The starting design was a 67-residue minibinder whose two helices lay across a largely hydrophobic β-sheet of its target, a Nif11 domain/cupin domain protein from Rikenellaceae. None of the binders described here was made or assayed, so all structures and effects on binding are predictions.

Target sequence: MGNLFDKRGIVPPASTQEEGREAFDTLLSAFLPAGQPVRVERIMSFGQENGEWYDQAWDEWVMVARGEAVLEWEDGRTTELEAGDYLLIGAHRRHRVLRTSFDCVWLAVHLGGAGVSDSAYR

Starting binder sequence: SEKEKREEKFIGEVAKGVKKDLFERMMKIQAPYGVSKEDEEQIKKLVDKIGEIIVSLLREELIERLQ

Predicted starting complex, target first:
């Protein structure tokens, strides 16, 4: 029996992309009936601190599956997430990852703007 | 076992909540284009597939925490 991911090191498989203190693994790419993209990612965060601010043109539904994370919103308020917690980050709601535990795993669902074609005009 | 049953119930409840949120949001995104019966079925299938991913991930995570 094997684990596709090394649980000790949170070592991503070969198909995973890495940026800074994060690694991304695309688990599903699909489309809504009208053609809008839907992308599901596993995100592994390794003690992220003071992450970049994001302003996305699409909704992102996000859950913490392991560890802990803190999101910061434009108004300075924060939201703390533990394993099992989830929320919707609506389009154009500015946010950043303020910090995560060293073993944080997220599941993110991007609705309507995922991947290479964030301008999926139909 | 009773432990496994409680774990599965917890995972199921989280997945159910997530699937409801995703379904509602996807239906809202689709609504301006009209939602046929076939469209709704396609969205349900997609949500179910995402739910399977959620369950698989949470199950792996829970086993690791209990070791």
């Amino acid at each position: 029996m094997g684990n596709l991911f090394d649980k000790r090191g949170i070592v991503p498989p070969a198909s995973t992309q890495e940026e800074g203190r994060e690694a991304f693994d695309t688990l599903l790419s699909a489309f809504l009936p009208a053609g809008q993209p839907v992308r599901v990612e596993r995100i592994m965060s390794f003690g992220q601190e003071n992450g970049e601010w994001y302003d996305q043109a699409w909704d992102e539904w996000v859950m913490v599956a392991r560890g802990e994370a803190v999101l910061e919103w434009e108004d300075g308020r924060t939201t703390e997430l533990e394993a099992g917690d989830y929320l919707l980050i609506g389009a154009h709601r500015r946010h950043r990852v303020l910090r995560t535990s060293f073993d944080c795993v997220w599941l993110a669902v991007h609705l309507g703007g995922a991947g290479v074609s964030d301008s999926a005009y139909r | 076992s009773e432990k496994e049953k409680r774990e599965e119930k917890f995972i199921g409840e989280v997945a159910k909540g997530v699937k409801k949120d995703l379904f509602e949001r996807m239906m809202k995104i689709q609504a301006p284009y009209g939602v046929s019966k076939e469209d709704e079925e396609q969205i349900k299938k997609l949500v179910d597939k995402i739910g399977e991913i959620i369950v698989s991930l949470l199950r792996e995570e829970l086993i690791e925490r209990l070791q």

On the binder's first helix, Val18, Leu22, Met26 and Ile29 covered a strip running from target Tyr86 and Trp61 to Leu111 and Leu32. The second helix ran back from target Pro33, across Val40 and Leu107, to Arg66. Each step altered the best design so far, called the reference, and was judged against it.

Step 1 changed binder Asp39 to Asn and Arg65 to Glu. Asp39, on the second helix, rested against target Pro33, while Arg65, in the C-terminal tail, had no steady partner. The pair was predicted to be tolerated, without gain, and was not kept. Asn39 still met Pro33. Glu65 reached target Arg66 but also lay near target Asp103, so attraction and repulsion may have offset each other.

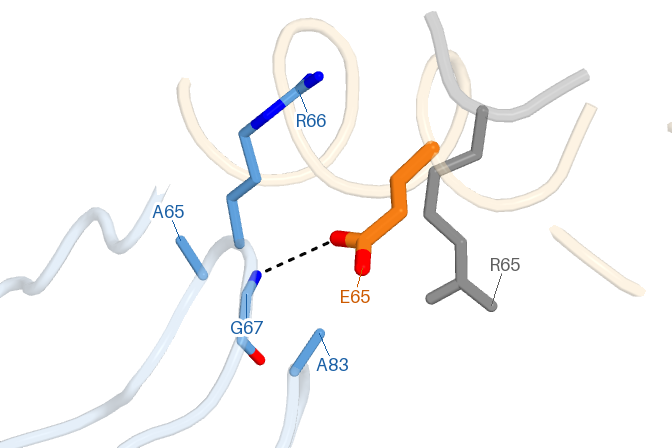
Binder Arg65 (gray) to Glu (orange), with target Ala65, Arg66 and Ala83 in blue. Here and below, any dashes link polar atoms that lie close in one sampled model; a bond that most other predictions lack is treated as absent in the text.

Step 2 changed binder Glu61 to Arg. At the end of the second helix, the glutamate touched target Ala65 and formed a salt bridge with Arg66. Predicted affinity was about the same, and the reference stood. The new arginine lay against target Arg66 and Ala83. Tolerance of a reversed charge suggests that the salt bridge contributed little.

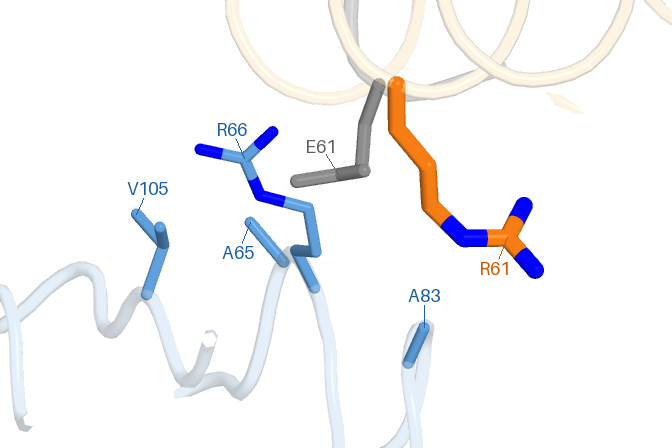
Binder Glu61 to Arg, beside target Ala65, Arg66 and Ala83.

Step 3 changed binder Asp21, a first-helix residue that only grazed target Trp61 and Tyr86, to Gln. The change was predicted to be advantageous, and this variant became the reference. Gln21 hydrogen-bonded to Trp61 and packed against Tyr86, while binder Ile53 gained contact with target Leu107. A longer, neutral side chain probably suited this aromatic patch better than a carboxylate, which is costly to withdraw from water.

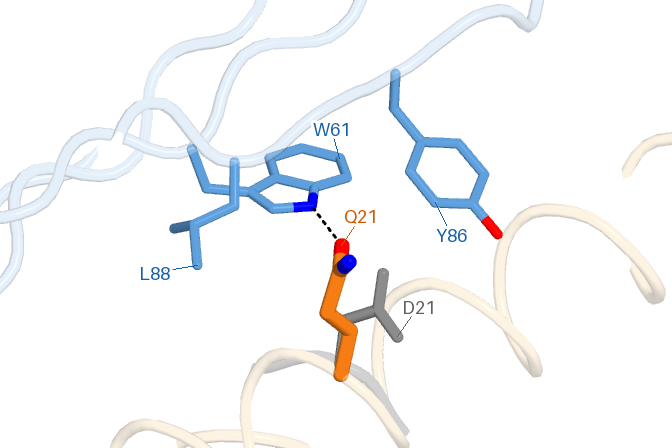
Binder Asp21 to Gln, near target Trp61, Tyr86 and Leu88.

Step 4 changed binder Leu22 to Pro and Leu57 to Ile. Leu22 sat on target Trp61 and Val109, and Leu57, on the second helix, touched target Phe5, Ala65, Val105 and Leu107. The pair was predicted to be severely damaging and was rejected. No reliable binding pose emerged, so new contacts could not be assigned. Proline, which lacks the amide hydrogen needed within a helix, is the likelier cause, although the branched isoleucine was not examined separately.

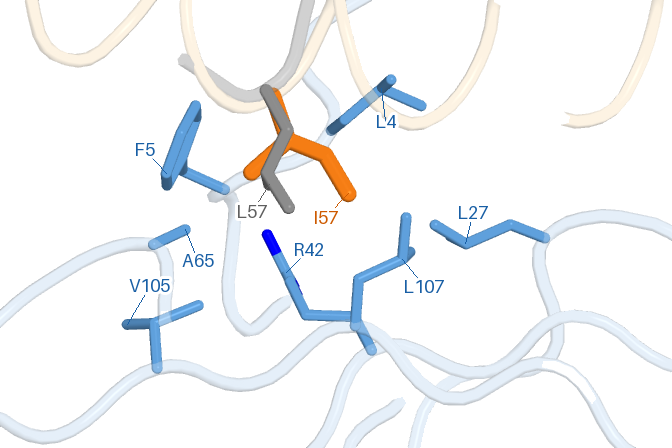
Binder Leu57 to Ile, superimposed on the earlier pose, with target Phe5, Ala65, Val105 and Leu107.

Step 5 changed binder Leu22 to Ile and Gln42 to Met. Leu22 contacted target Trp61 and Val109; Gln42, on the second helix, touched target Pro33 and hydrogen-bonded to the backbone of Phe31. The result was computed to be neutral, and neither change was retained. Ile22 kept both of leucine's partners, as might be expected of an equally sized aliphatic residue. Met42 stayed on Pro33 without the hydrogen bond, which appeared dispensable.

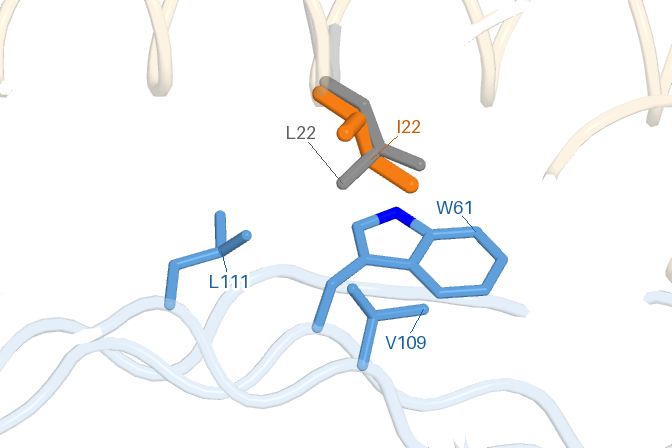
Binder Leu22 to Ile, facing target Trp61, Val109 and Leu111.

Step 6 changed Ile50 to Thr and Leu58 to Ala on the binder's second helix. Ile50 covered target Val40 and Val109, and Leu58 covered target Met63 and Ala65. The variant was expected to be a weaker binder and was dropped. Thr50 only skimmed the sheet, and Ala58 made no lasting contact. Both changes removed nonpolar surface from the interface, and either could account for the loss.

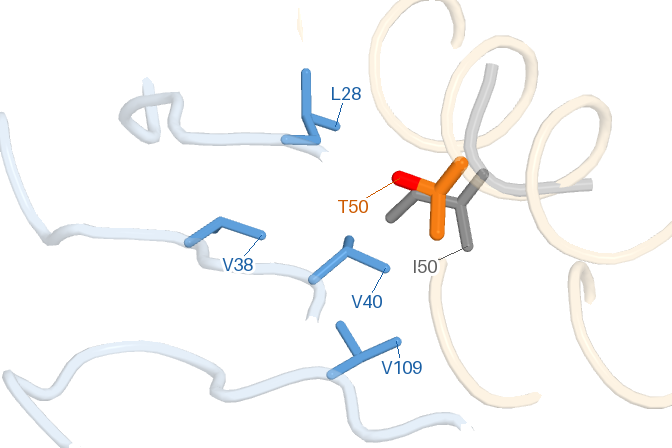
Binder Ile50 to Thr, over target Leu28, Val40 and Val109.

Step 7 changed Gly17 to Ala and Arg25 to Met on the binder's first helix. Gly17 scarcely reached target Tyr86, whereas Arg25 formed a salt bridge with target Asp59 and leaned on Leu88 and Leu111. The calculation disfavored the pair, leaving the reference in place. Ala17 had no steady partner, and several packing contacts elsewhere were lost. Met25 touched the same residues as arginine but could not pair with the charge on Asp59, a plausible source of the penalty.

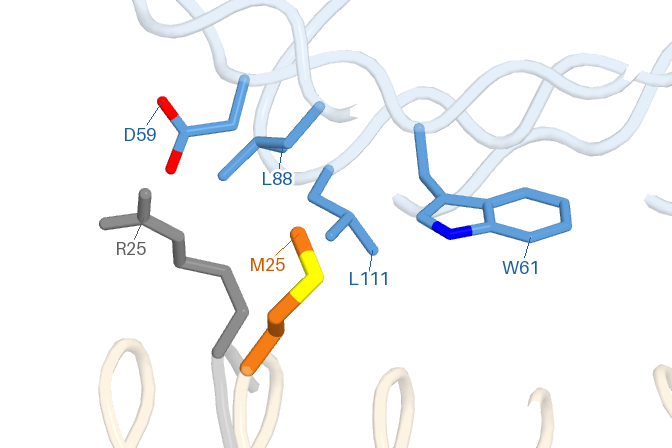
Binder Arg25 to Met, among target Asp59, Trp61, Leu88 and Leu111.

Step 8 changed binder Arg65, which had no stable hold on the target, to Pro. This was predicted to be tolerated, and the reference was unchanged. Pro65 merely brushed target Arg66. Its position in the tail, beyond the helix, probably explains why proline did no harm.

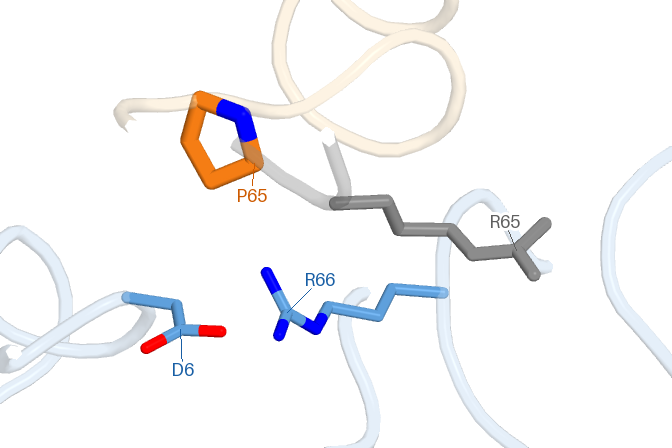
Binder Arg65 to Pro, with the old binder superimposed on the new pose, near target Asp6 and Arg66.

Step 9 combined binder Val18 to Leu with Arg65 to Pro. Val18 lay on target Trp61 and Tyr86, while Arg65 was largely free. Predicted affinity was higher, and both changes entered the reference. Leu18 kept valine's partners, extended to target Met63 and made a backbone hydrogen bond to Tyr86, although binder Glu64 lost its salt bridge to target Arg66. Because the proline alone had been neutral, the gain most likely came from leucine and the way it seated the helix.

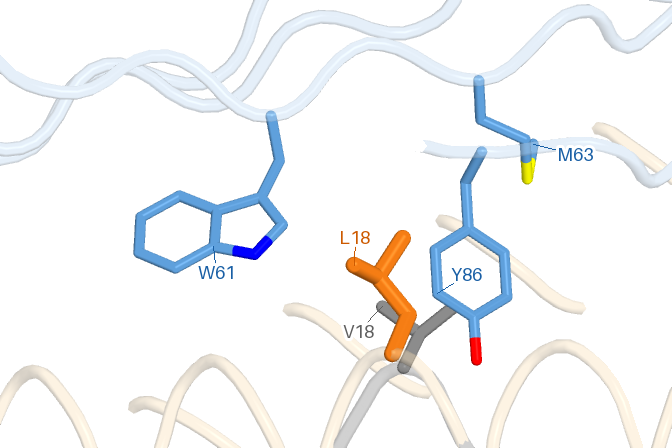
Binder Val18 to Leu, beside target Trp61, Met63 and Tyr86.

Step 10 changed binder Phe10 to Tyr and Arg25 to Gln. Phe10, early in the first helix, rested on target Gly84; Arg25 paired with target Asp59 and now touched Trp61 and Leu111. The combination was computed to be unfavorable and was set aside. Tyr10 made only glancing contact, and Gln25 replaced the salt bridge with a hydrogen bond. Together with step 7, this suggests that a positive charge matters at position 25, though neither step isolated it.

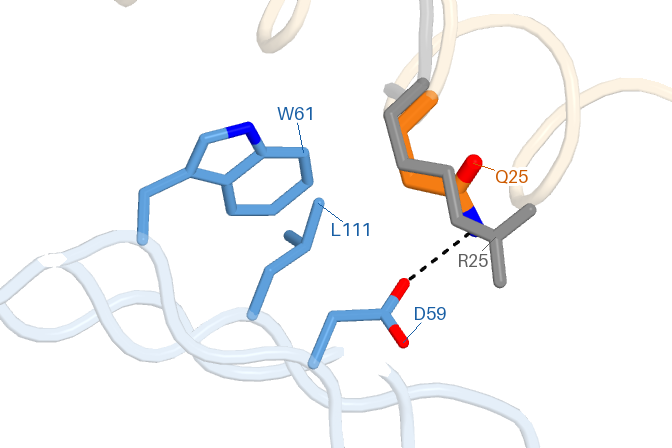
Binder Arg25 to Gln, with target Asp59, Trp61 and Leu111.

Step 11 changed binder Gln21 to Tyr and Met26 to Trp. Gln21 hydrogen-bonded to target Trp61, and Met26 nestled among target Leu32, Val38 and Leu111. The variant was expected to be a much weaker binder and was discarded. Tyr21 left Trp61 for target Leu88 and Leu111, while Trp26 kept methionine's partners and bonded to the Leu111 backbone. Binder Leu18 lost target Tyr86, and binder Leu22 lost target Trp61, suggesting that one or both large rings displaced the first helix.

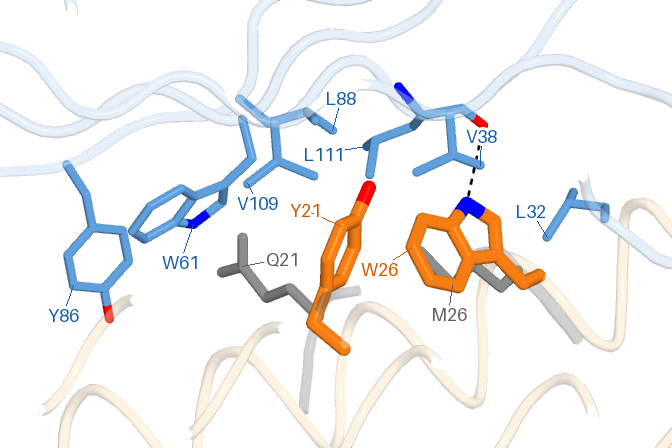
Binder Gln21 to Tyr and Met26 to Trp, with target Leu32, Val38, Trp61, Leu88 and Leu111.

Step 12 changed binder Gln21 to Phe and Leu66 to Asn. Gln21 held its hydrogen bond to target Trp61, and the tail residue Leu66 had no regular contact. Predicted affinity was lower, so the reference remained. Asn66 was also unengaged. Phe21 packed against target Trp61, Leu88 and Leu111, but binder Val14 and Leu18 both came away from target Tyr86. An aromatic ring at position 21 again seemed to make contacts at its neighbors' expense.

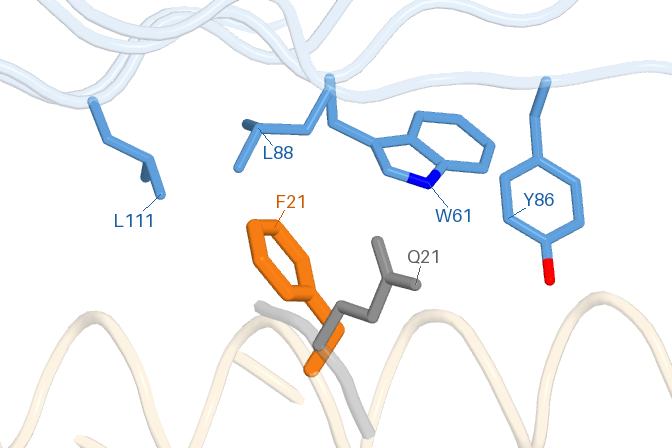
Binder Gln21 to Phe, among target Trp61, Tyr86, Leu88 and Leu111.

Step 13 changed binder Leu22, seated on target Trp61 and Val109, to Arg. The calculation strongly disfavored this change, and it was not kept. The binder could no longer be placed with confidence. Presumably the hydrophobic site could not accommodate a long, charged side chain.

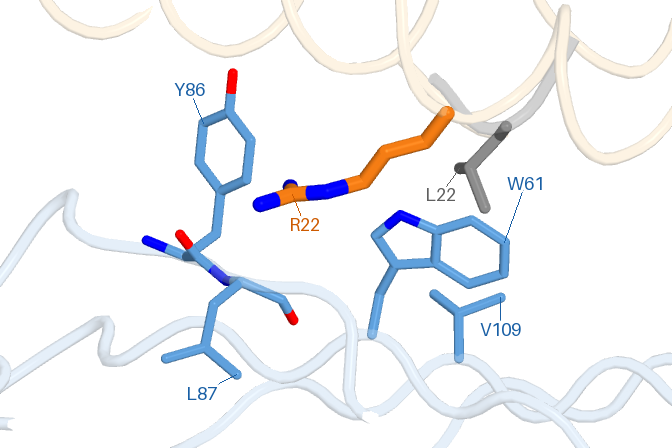
Binder Leu22 to Arg, superimposed on the earlier pose, with target Trp61, Tyr86 and Val109.

Step 14 changed binder Leu46 to Met and Ile50 to Leu. In the middle of the second helix, Leu46 touched target Ala30 and Val38, and Ile50 touched target Leu28, Val40 and Val109. The pair was predicted to be damaging and was rejected. Met46 exchanged Ala30 for target Leu32, Leu50 lost Val109, and binder Ile53 lost target Leu27. Since both replacements were hydrophobic, side-chain shape probably mattered here.

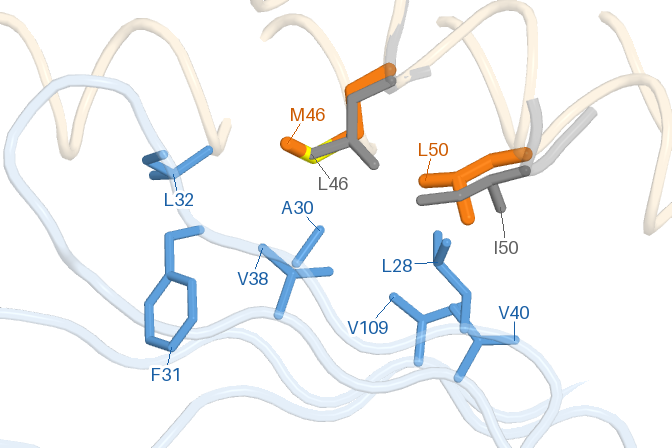
Binder Leu46 to Met and Ile50 to Leu, over target Leu28, Ala30, Leu32, Val38, Val40 and Val109.

Step 15 changed binder Leu22 to Phe, again at the site formed by target Trp61 and Val109. The change was computed to be unfavorable, and leucine stayed. Phe22 reached the same partners, but binder Leu18 lost target Trp61 and binder Val14 lost target Gly84. The ring may have been too bulky to let the adjoining helical turns settle.

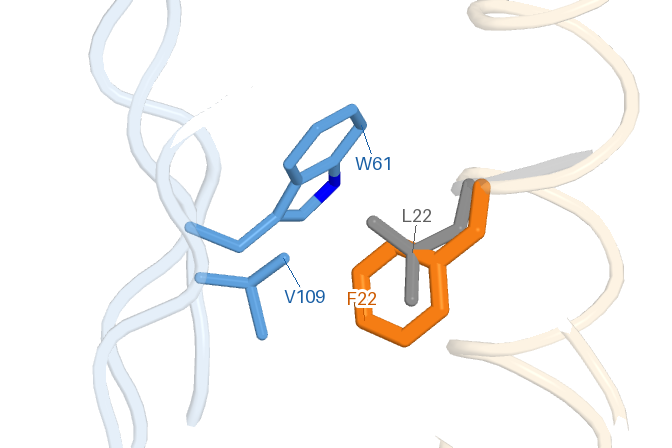
Binder Leu22 to Phe, against target Trp61 and Val109.

Step 16 changed binder Leu18 to Ala and Glu61 to Trp. Leu18 contacted target Trp61, Met63 and Tyr86; Glu61 contacted target Ala65, Arg66 and Val105. The calculation favored the pair, which became the reference. Ala18 gave up Met63 but kept its other partners and the backbone hydrogen bond to Tyr86. The binder's new tryptophan preserved glutamate's contacts, including a backbone hydrogen bond to Arg66, and added target Lys7 and Met44. That wider coverage is a plausible source of the gain, but the two changes were not separated.

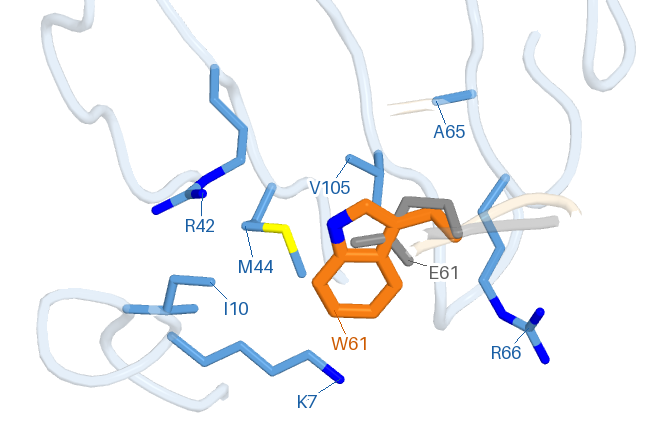
Binder Glu61 to Trp, among target Lys7, Met44, Ala65, Arg66 and Val105.

Step 17 changed binder Met26, which now lay against target Leu32 and Leu111, to Leu. Predicted affinity hardly moved, and methionine was retained. Leu26 met the same residues, suggesting that a medium-sized nonpolar side chain was sufficient there.

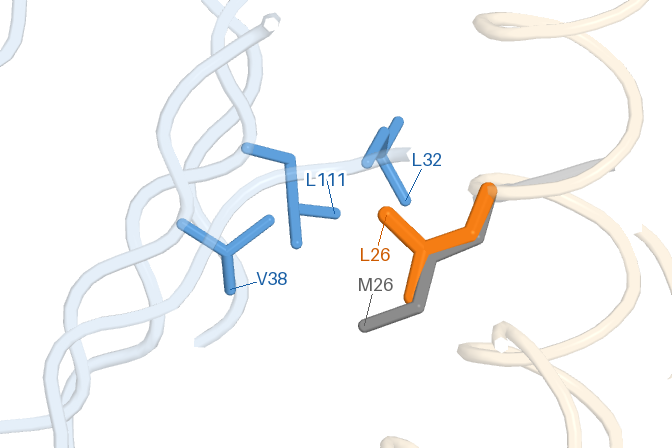
Binder Met26 to Leu, near target Leu32, Val38 and Leu111.

Step 18 changed binder Gln21 to Ile. The glutamine hydrogen-bonded to target Trp61 and rested on Tyr86. The change was predicted to be tolerated but was not adopted. Ile21 packed against target Tyr86 and Leu88 without the hydrogen bond, and binder Ala18 lost its hold on Tyr86. The benefit in step 3 may therefore have owed more to removing aspartate than to forming that particular bond.

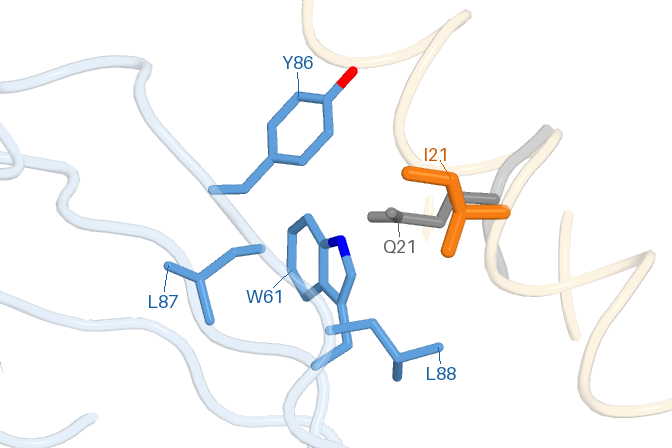
Binder Gln21 to Ile, beside target Trp61, Tyr86 and Leu88.

The best design overall was the reference from step 16, which differed from the start by Val18 to Ala, Asp21 to Gln, Glu61 to Trp and Arg65 to Pro. Its interface was modelled with confidence, and it was expected to be a much stronger binder than the starting design.

Final binder sequence: SEKEKREEKFIGEVAKGAKKQLFERMMKIQAPYGVSKEDEEQIKKLVDKIGEIIVSLLREWLIEPLQ

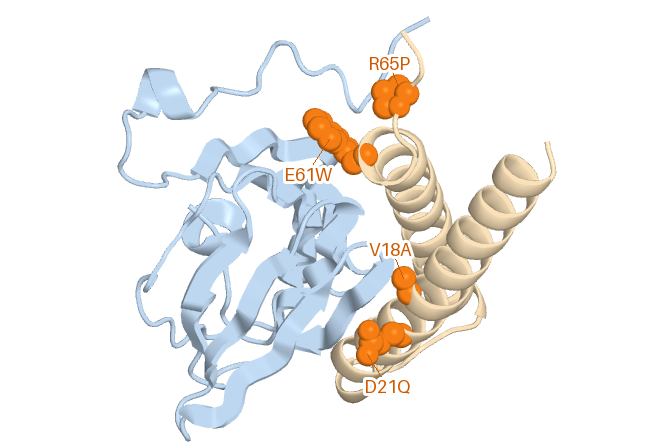
The final complex, with the target in pale blue, the binder in pale orange and side chains that differ from the start as orange spheres.

For this target, the predictions favor two helices that cover the sheet with closely fitted aliphatic side chains. Binder position 22, over target Trp61 and Val109, is best served by leucine or isoleucine, and position 26 by methionine or leucine. Position 21 suits an uncharged, nonaromatic residue such as glutamine or isoleucine, and position 25 appears to prefer arginine opposite target Asp59. At position 18 leucine was favored over valine, although alanine served when accompanied by tryptophan at binder position 61.

On the second helix, the predictions support keeping binder Leu46, Ile50, Leu57 and Leu58, on the evidence of paired changes, and they leave room for a large ring at position 61, toward target Lys7 and Met44. Binder positions 39, 42 and 65 appear permissive. The calculations argue against arginine, phenylalanine and probably proline at position 22, and against aspartate at 21. Less directly, they also discourage aromatic rings at 21 and 26, and smaller or more polar side chains along the second helix's hydrophobic face.